The target was bacterial 6,7-dimethyl-8-ribityllumazine synthase.

Target sequence: MAVYEGRLDAGGLRMAVVVARYNRPITAALLAGAQDALRRNGIGDENVDVVWVPGSFELPLTARRLAETGRYQAVIALGAVLKGATAHFEYVAGATTQGLMQAGLLSGVPVICGVLTCETLEQALDRTGLRAGDRGAEAALTAVEMASLFRQLPGRA

Starting nanobody, numbered sequentially along the chain: EVQLQASGGGLVQAGGSLRLSCAASGSGVRILISAWYRQSPGKERELVAKSLEDYTKYADSVKGRFTISNDAAKNTVDLQMNSLKPEDTAVYYCNAVLEYIKGGQPTAAWVWGQGTQVTVSS

A model of the two together, with the target as the first chain:
């Protein structure tokens, strides 16, 4: 019986991080947390490309395009969707999340959803910060683990 | 690179006031999110106040006594501490998300300032 499990040892990994500009103070905090987590796990800034997009709706297409380059062992998508005055908060959050899932399935490269979906700014702010509870850091750690796992999996015949 | 410098600590009698200041420096730097933490000897570091634009959050132990404010023109975030108590004695640290330009591109980092001591005597 073979058991495969990713490790938080990032030797030889390259990452793309795609970040939504909308709700920038929150998404910039997510980026900072993600970059810190990557550095602490052996992925220096020289092995990370950062791409800014206007909003969360642009994350799936951009993540797919980055994944399809073959340059990255994982793509991290960062965004924040806050319940505003619109009645479509859940629709935008759902469409973004499903689009990111499809980007990973279609490309065969781990695409990690680091998109906050929160009702209030307070909730979003509480999900930012170094390490504990930081959604950006969590997404980066997941990306490292998934990339490491994929290196171990048997190749396709 | 970017840095945070905390200042304004000192010795004060119970019931008194102090104002801490935290200044961000670096090329093109802006403070996006800011916070003050404190740590007493033998205790874990705890959040005192956090701020994003007009939103603020305070620890229950300081609500009504402490006020966080920022000045975008000076790139500072201040903590006004009123009605100080001996249990407020601690090293205070500022922490912020700083936006800056690296390699011609906007980026951000969480940055910690060095601690500043606040001592409240009976």

All structures and effects on binding described here were computed predictions, not measurements.

## Candidate 1

Val97Leu and Pro106Glu, both in CDR3, made predicted binding stronger. Leu97 kept valine's contacts with target Ala28 and Ala29, while Glu106 traded a backbone hydrogen bond to target Trp52 for a salt bridge with target Arg24. Fuller packing, the charge pair or both may have outweighed contacts lost by binder Leu32, Tyr55 and Ala108. This candidate became the template for further changes.

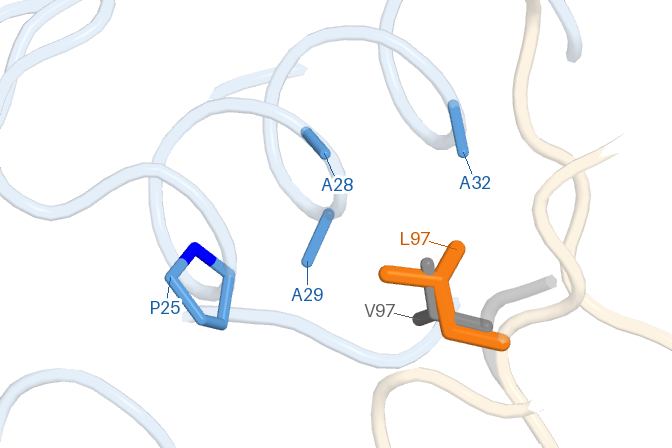
Val97Leu beside target Pro25, Ala28, Ala29 and Ala32, with the old side chain gray, the new one orange and target residues blue. Dashes in these pictures mark polar contacts in a single prediction; only those that persist from model to model count as bonds in the text.

## Candidate 2

Leu32Asp in CDR1 and Glu53Asp in CDR2 left predicted binding essentially unchanged. Leu32 had only grazed target Ala28, and Glu53 target Pro25. Asp32 remained peripheral and Asp53 made no lasting contact, so there was probably little to gain or lose. The template was kept.

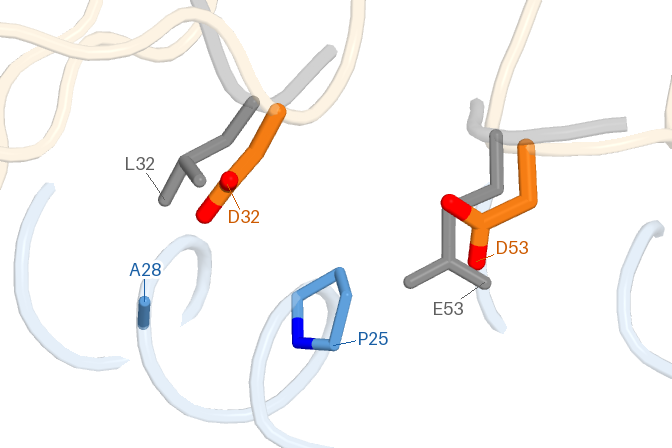
Leu32Asp and Glu53Asp near target Pro25 and Ala28.

## Candidate 3

With Leu52Trp and Lys57Ser in CDR2, the nanobody was predicted to bind much more weakly. The tryptophan retained leucine's contacts with target Pro25 and Leu125 and also reached Ile26 and Leu121. Ser57 offered target Glu122 a hydrogen bond where lysine had supplied packing and a salt bridge. Crowding by the large ring or loss of the charge pair could explain the decline.

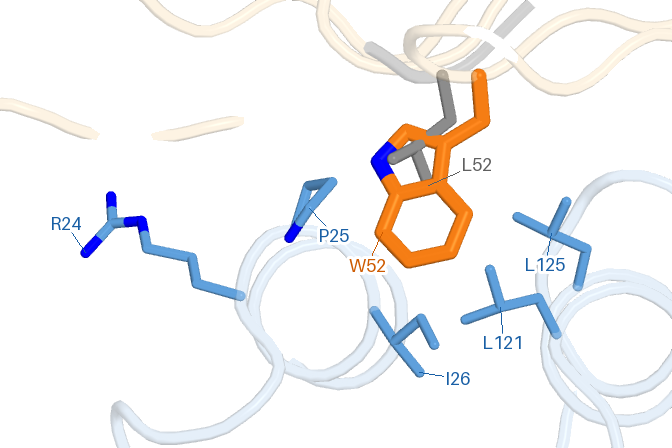
Leu52Trp among target Pro25, Ile26, Leu121 and Leu125.

## Candidate 4

Glu106Asn and Trp110His in CDR3 weakened predicted binding. Neutral Asn106 could not sustain the salt bridge to target Arg24. Trp110 had lain across target Ala29, Thr128, Gly129 and Leu130, whereas the smaller, more polar histidine reached only Leu130. Either loss may have mattered.

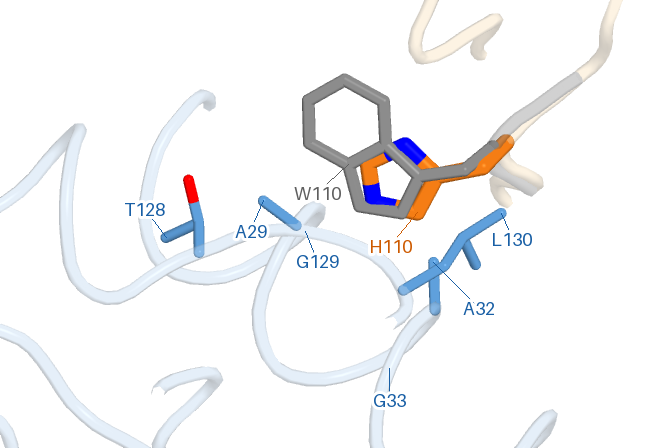
Trp110His beside target Ala29, Thr128, Gly129 and Leu130.

## Candidate 5

Lys50Ala in CDR2 and Leu97Arg in CDR3 made predicted binding far weaker. In the template, Lys50 rested against target Leu125, and Leu97 against target Ala28 and Ala29. The candidate could not be placed reliably on the target, leaving its contacts unknown. A long, charged arginine plausibly fitted poorly against those small, nonpolar helix residues.

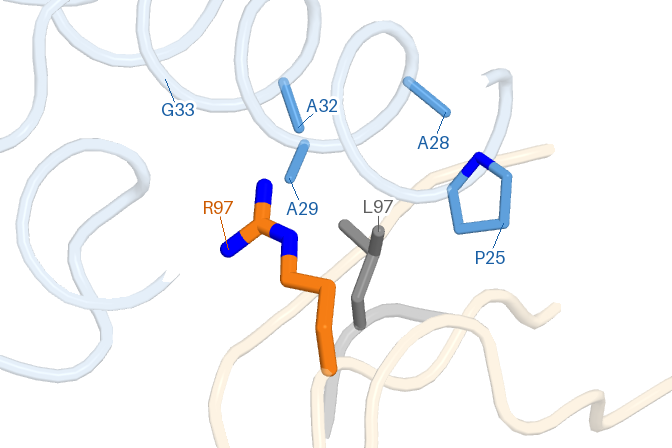
Leu97Arg near target Pro25, Ala28, Ala29 and Ala32.

## Candidate 6

Carrying Lys50Thr and Tyr55Trp in CDR2, this candidate was predicted to bind more tightly and became the template. Lys50 had touched target Leu125 but held its positive charge near target Arg131. Thr50 removed that likely repulsion and met target Leu130. Trp55 presented a broader ring to tyrosine's former partners, target Leu121, Glu122 and Leu125.

The binder's framework also joined in: Tyr37 hydrogen-bonded to the backbone of target Leu130, and Leu47 settled against target Arg131. The gain could not be assigned to either change alone.

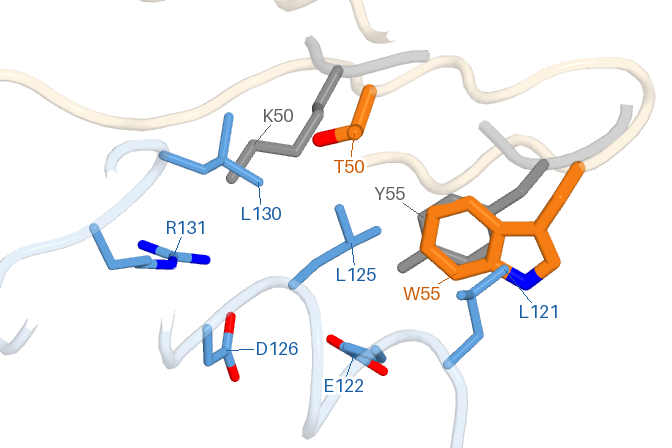
Tyr55Trp and Lys50Thr with target Leu121, Glu122, Leu125, Leu130 and Arg131.

## Candidate 7

After Thr50Met and Leu97Arg, predicted binding was much weaker. The changes replaced side chains that had touched target Leu130 and the Ala28–Ala29 pair, respectively, and no dependable complex emerged. This second poor result with Arg97 added to the suspicion against it, although binder position 50 had changed both times.

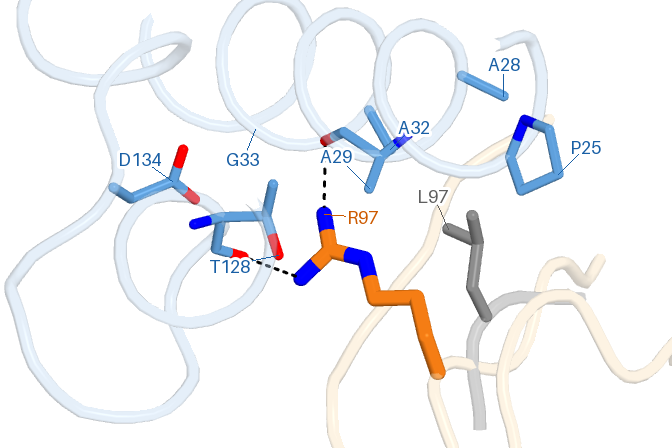
Leu97Arg with target Ala28, Ala29, Thr128 and Asp134.

## Candidate 8

Leu32Val and Leu52Lys sharply weakened predicted binding, and the nanobody's placement became uncertain. Binder Leu32 had been marginal, but Leu52 had nestled among target Pro25, Leu121 and Leu125. Lysine was the likelier cause, since burying a charge in a hydrophobic patch strips away its water without supplying a partner.

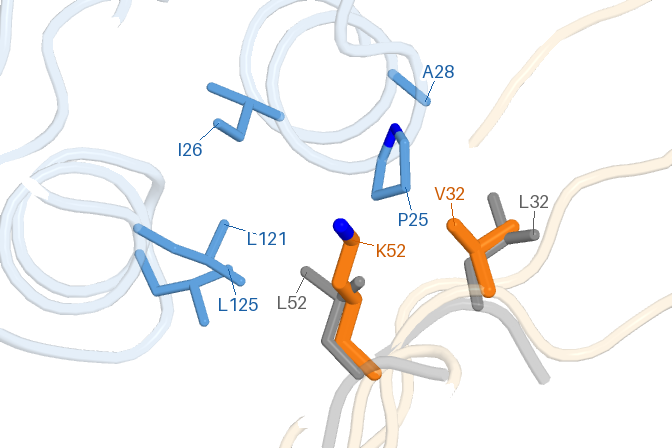
Leu52Lys and Leu32Val near target Pro25, Ala28, Leu121 and Leu125.

## Candidate 9

The candidate with Leu52Phe and Glu106Ala was predicted to bind more weakly. Phe52 touched target Pro25, Leu121 and Leu125 just as leucine had, while Ala106 gave up the salt bridge to target Arg24. That was the visible loss, though the rigid aromatic ring may also have fitted less well.

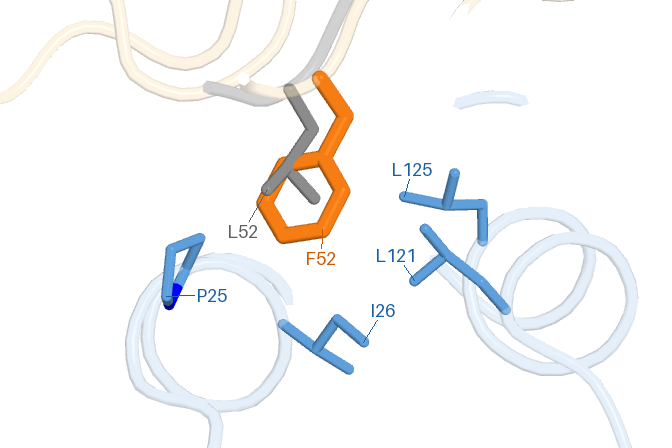
Leu52Phe among target Pro25, Ile26, Leu121 and Leu125.

## Candidate 10

Ile33Leu in CDR1 and Leu97Ile in CDR3 gave weaker predicted binding. Binder residue 33 kept target Leu125 but lost Pro25, and residue 97 kept target Ala29 but lost Ala28. New contacts from binder Glu106 and Trp110 did not compensate. Because leucine and isoleucine are isomers, the result suggested that branching mattered at one or both sites.

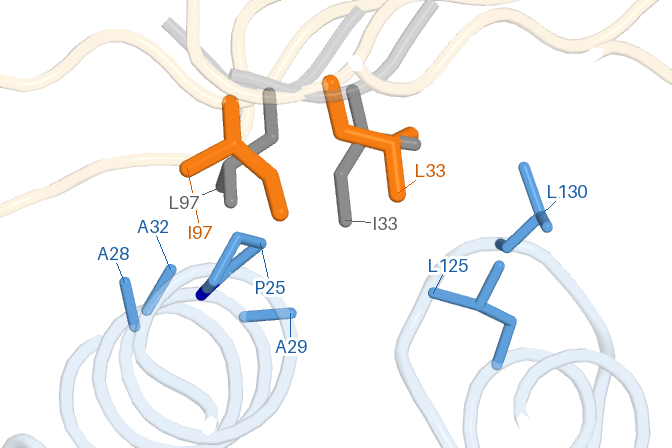
Leu97Ile and Ile33Leu beside target Pro25, Ala28, Ala29 and Leu125.

## Candidate 11

With Leu97Ser and Glu106Arg, predicted binding was weaker. Small, polar Ser97 still touched target Ala29 but no longer Ala28. Arg106 made a backbone hydrogen bond to target Trp52, yet put a positive charge beside target Arg24, probably turning attraction into repulsion. Binder Trp110 gained contacts with the target helix, while Leu47 parted from target Arg131.

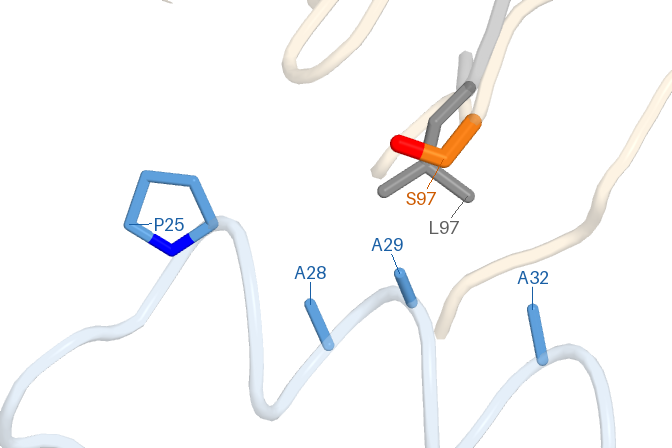
Leu97Ser near target Pro25, Ala28, Ala29 and Ala32.

## Candidate 12

Ile33Tyr and Thr50Phe produced a nanobody predicted to bind far more weakly. Ile33 had fitted against target Pro25 and Leu125, and Thr50 against target Leu130. Aromatic rings may have been too bulky for these spaces, but without a trustworthy bound arrangement the contacts could not confirm this.

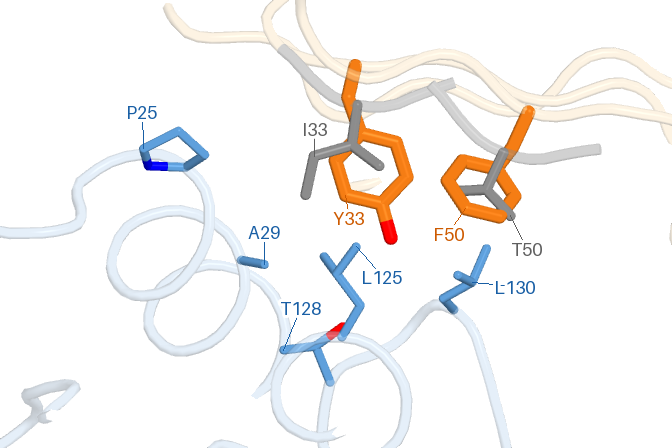
Ile33Tyr and Thr50Phe with target Pro25, Leu125, Thr128 and Leu130.

## Candidate 13

Leu52Gly in CDR2 and Glu99Asp in CDR3 greatly weakened predicted binding, and no convincing orientation was found. Glycine removed the side chain that had covered target Pro25, Leu121 and Leu125. Aspartate preserved the charge with which Glu99 had paired with target Arg24, but shortened its reach. An unfilled hydrophobic patch was one plausible cause.

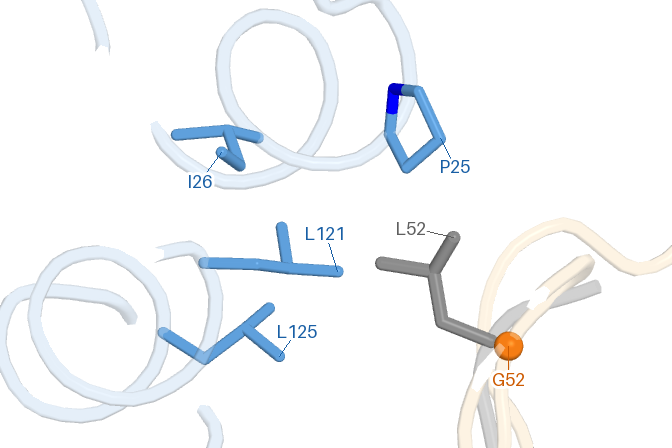
Leu52Gly beside target Pro25, Ile26, Leu121 and Leu125.

## Candidate 14

Thr50Pro in CDR2 and Asn95Asp in CDR3 led to weaker predicted binding. Pro50 only brushed target Leu130, where threonine had packed, and proline may have strained the backbone. Binder residue 95 had no persistent target contact in either form. Binder Lys102 also lost its salt bridge to target Asp45, for reasons the contacts did not reveal.

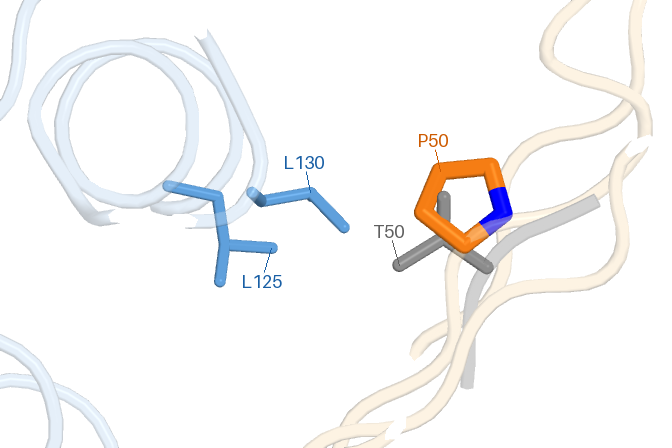
Thr50Pro near target Leu125 and Leu130.

## Candidate 15

When Leu52Phe was paired with Trp55Phe, predicted binding became far weaker. Phe52 gained target Ile26 but lost Leu125, and Phe55 no longer reached target Leu121. Target Arg131 lost its contact with binder Leu47 and lay near the like charge of binder Lys57. These shifts suggested that CDR2 sat less favorably as a whole.

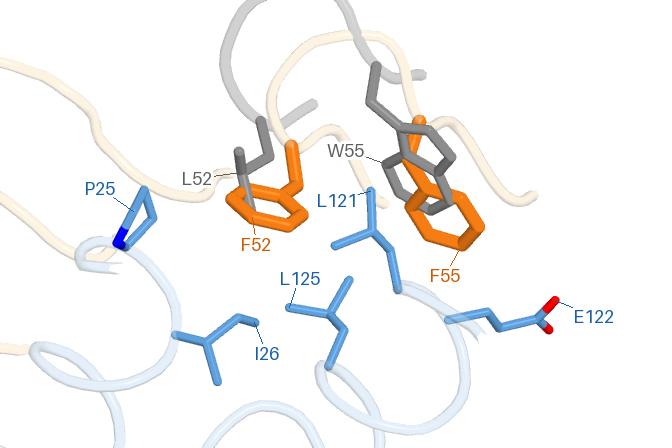
Leu52Phe and Trp55Phe with target Pro25, Ile26, Leu121, Glu122 and Leu125.

## Candidate 16

With Leu52Val and Glu99Leu, the nanobody was predicted to bind more tightly, and both changes were kept. Val52, though smaller, still contacted target Pro25, Leu121 and Leu125. Leu99 exchanged a salt bridge with target Arg24 for packing against that arginine and target Trp52, whose ring offers a broad nonpolar surface.

Binder Glu53 now leaned on target Pro25 and Glu106 gained a backbone hydrogen bond to target Trp52, while Ile33 lost target Leu125 and Leu47 lost target Arg131. The new packing may have been worth more than the charge pair, but neither change was tested alone.

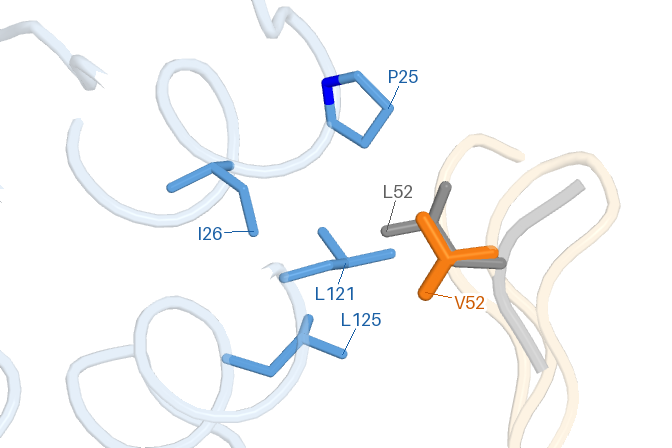
Leu52Val among target Pro25, Ile26, Leu121 and Leu125.

## What the predictions favored

Candidate 16 was the best design overall, with predicted binding far stronger than at the start and a confidently modelled interface. It carried Lys50Thr, Leu52Val, Tyr55Trp, Val97Leu, Glu99Leu and Pro106Glu.

Final sequence: EVQLQASGGGLVQAGGSLRLSCAASGSGVRILISAWYRQSPGKERELVATSVEDWTKYADSVKGRFTISNDAAKNTVDLQMNSLKPEDTAVYYCNALLLYIKGGQETAAWVWGQGTQVTVSS

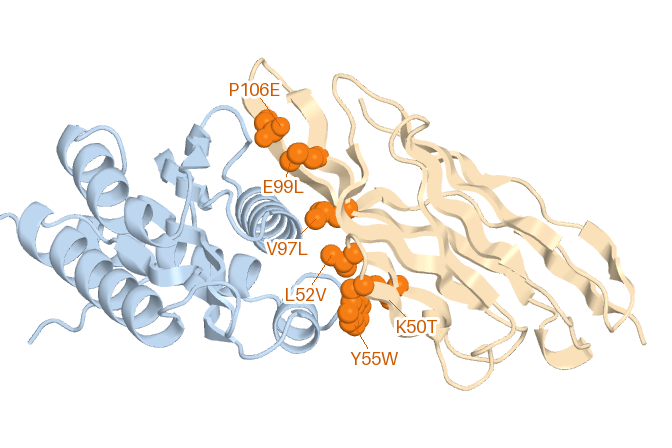
The whole final complex, with the target pale blue, the binder pale orange and side chains that differ from the start as orange spheres.

Since changes always came in pairs, preferences at single positions remained inferences. The predictions favored aliphatic binder side chains of moderate size: Ile33 on target Pro25, valine or leucine at 52 among target Pro25, Leu121 and Leu125, Leu97 on target Ala28 and Ala29, and Leu99 against target Arg24 and Trp52. Broad tryptophan rings suited binder position 55, over target Leu121, Glu122 and Leu125, and position 110, over target Gly129 and Leu130.

Around this packing, the favored design paired binder Lys57 with target Glu122 and binder Lys102 with target Asp45. Small, neutral threonine was preferred at binder position 50. Glutamate was preferred at 106, where it formed a salt bridge with target Arg24 in earlier templates and a backbone hydrogen bond with target Trp52 in the final design.

The predictions disfavored candidates with aromatic rings at binder positions 33, 50 or 52, positive charge at 52, 97 or 106, proline at 50, or smaller rings at 55 or 110. They also went against giving up nonpolar surface with glycine at 52 or serine at 97.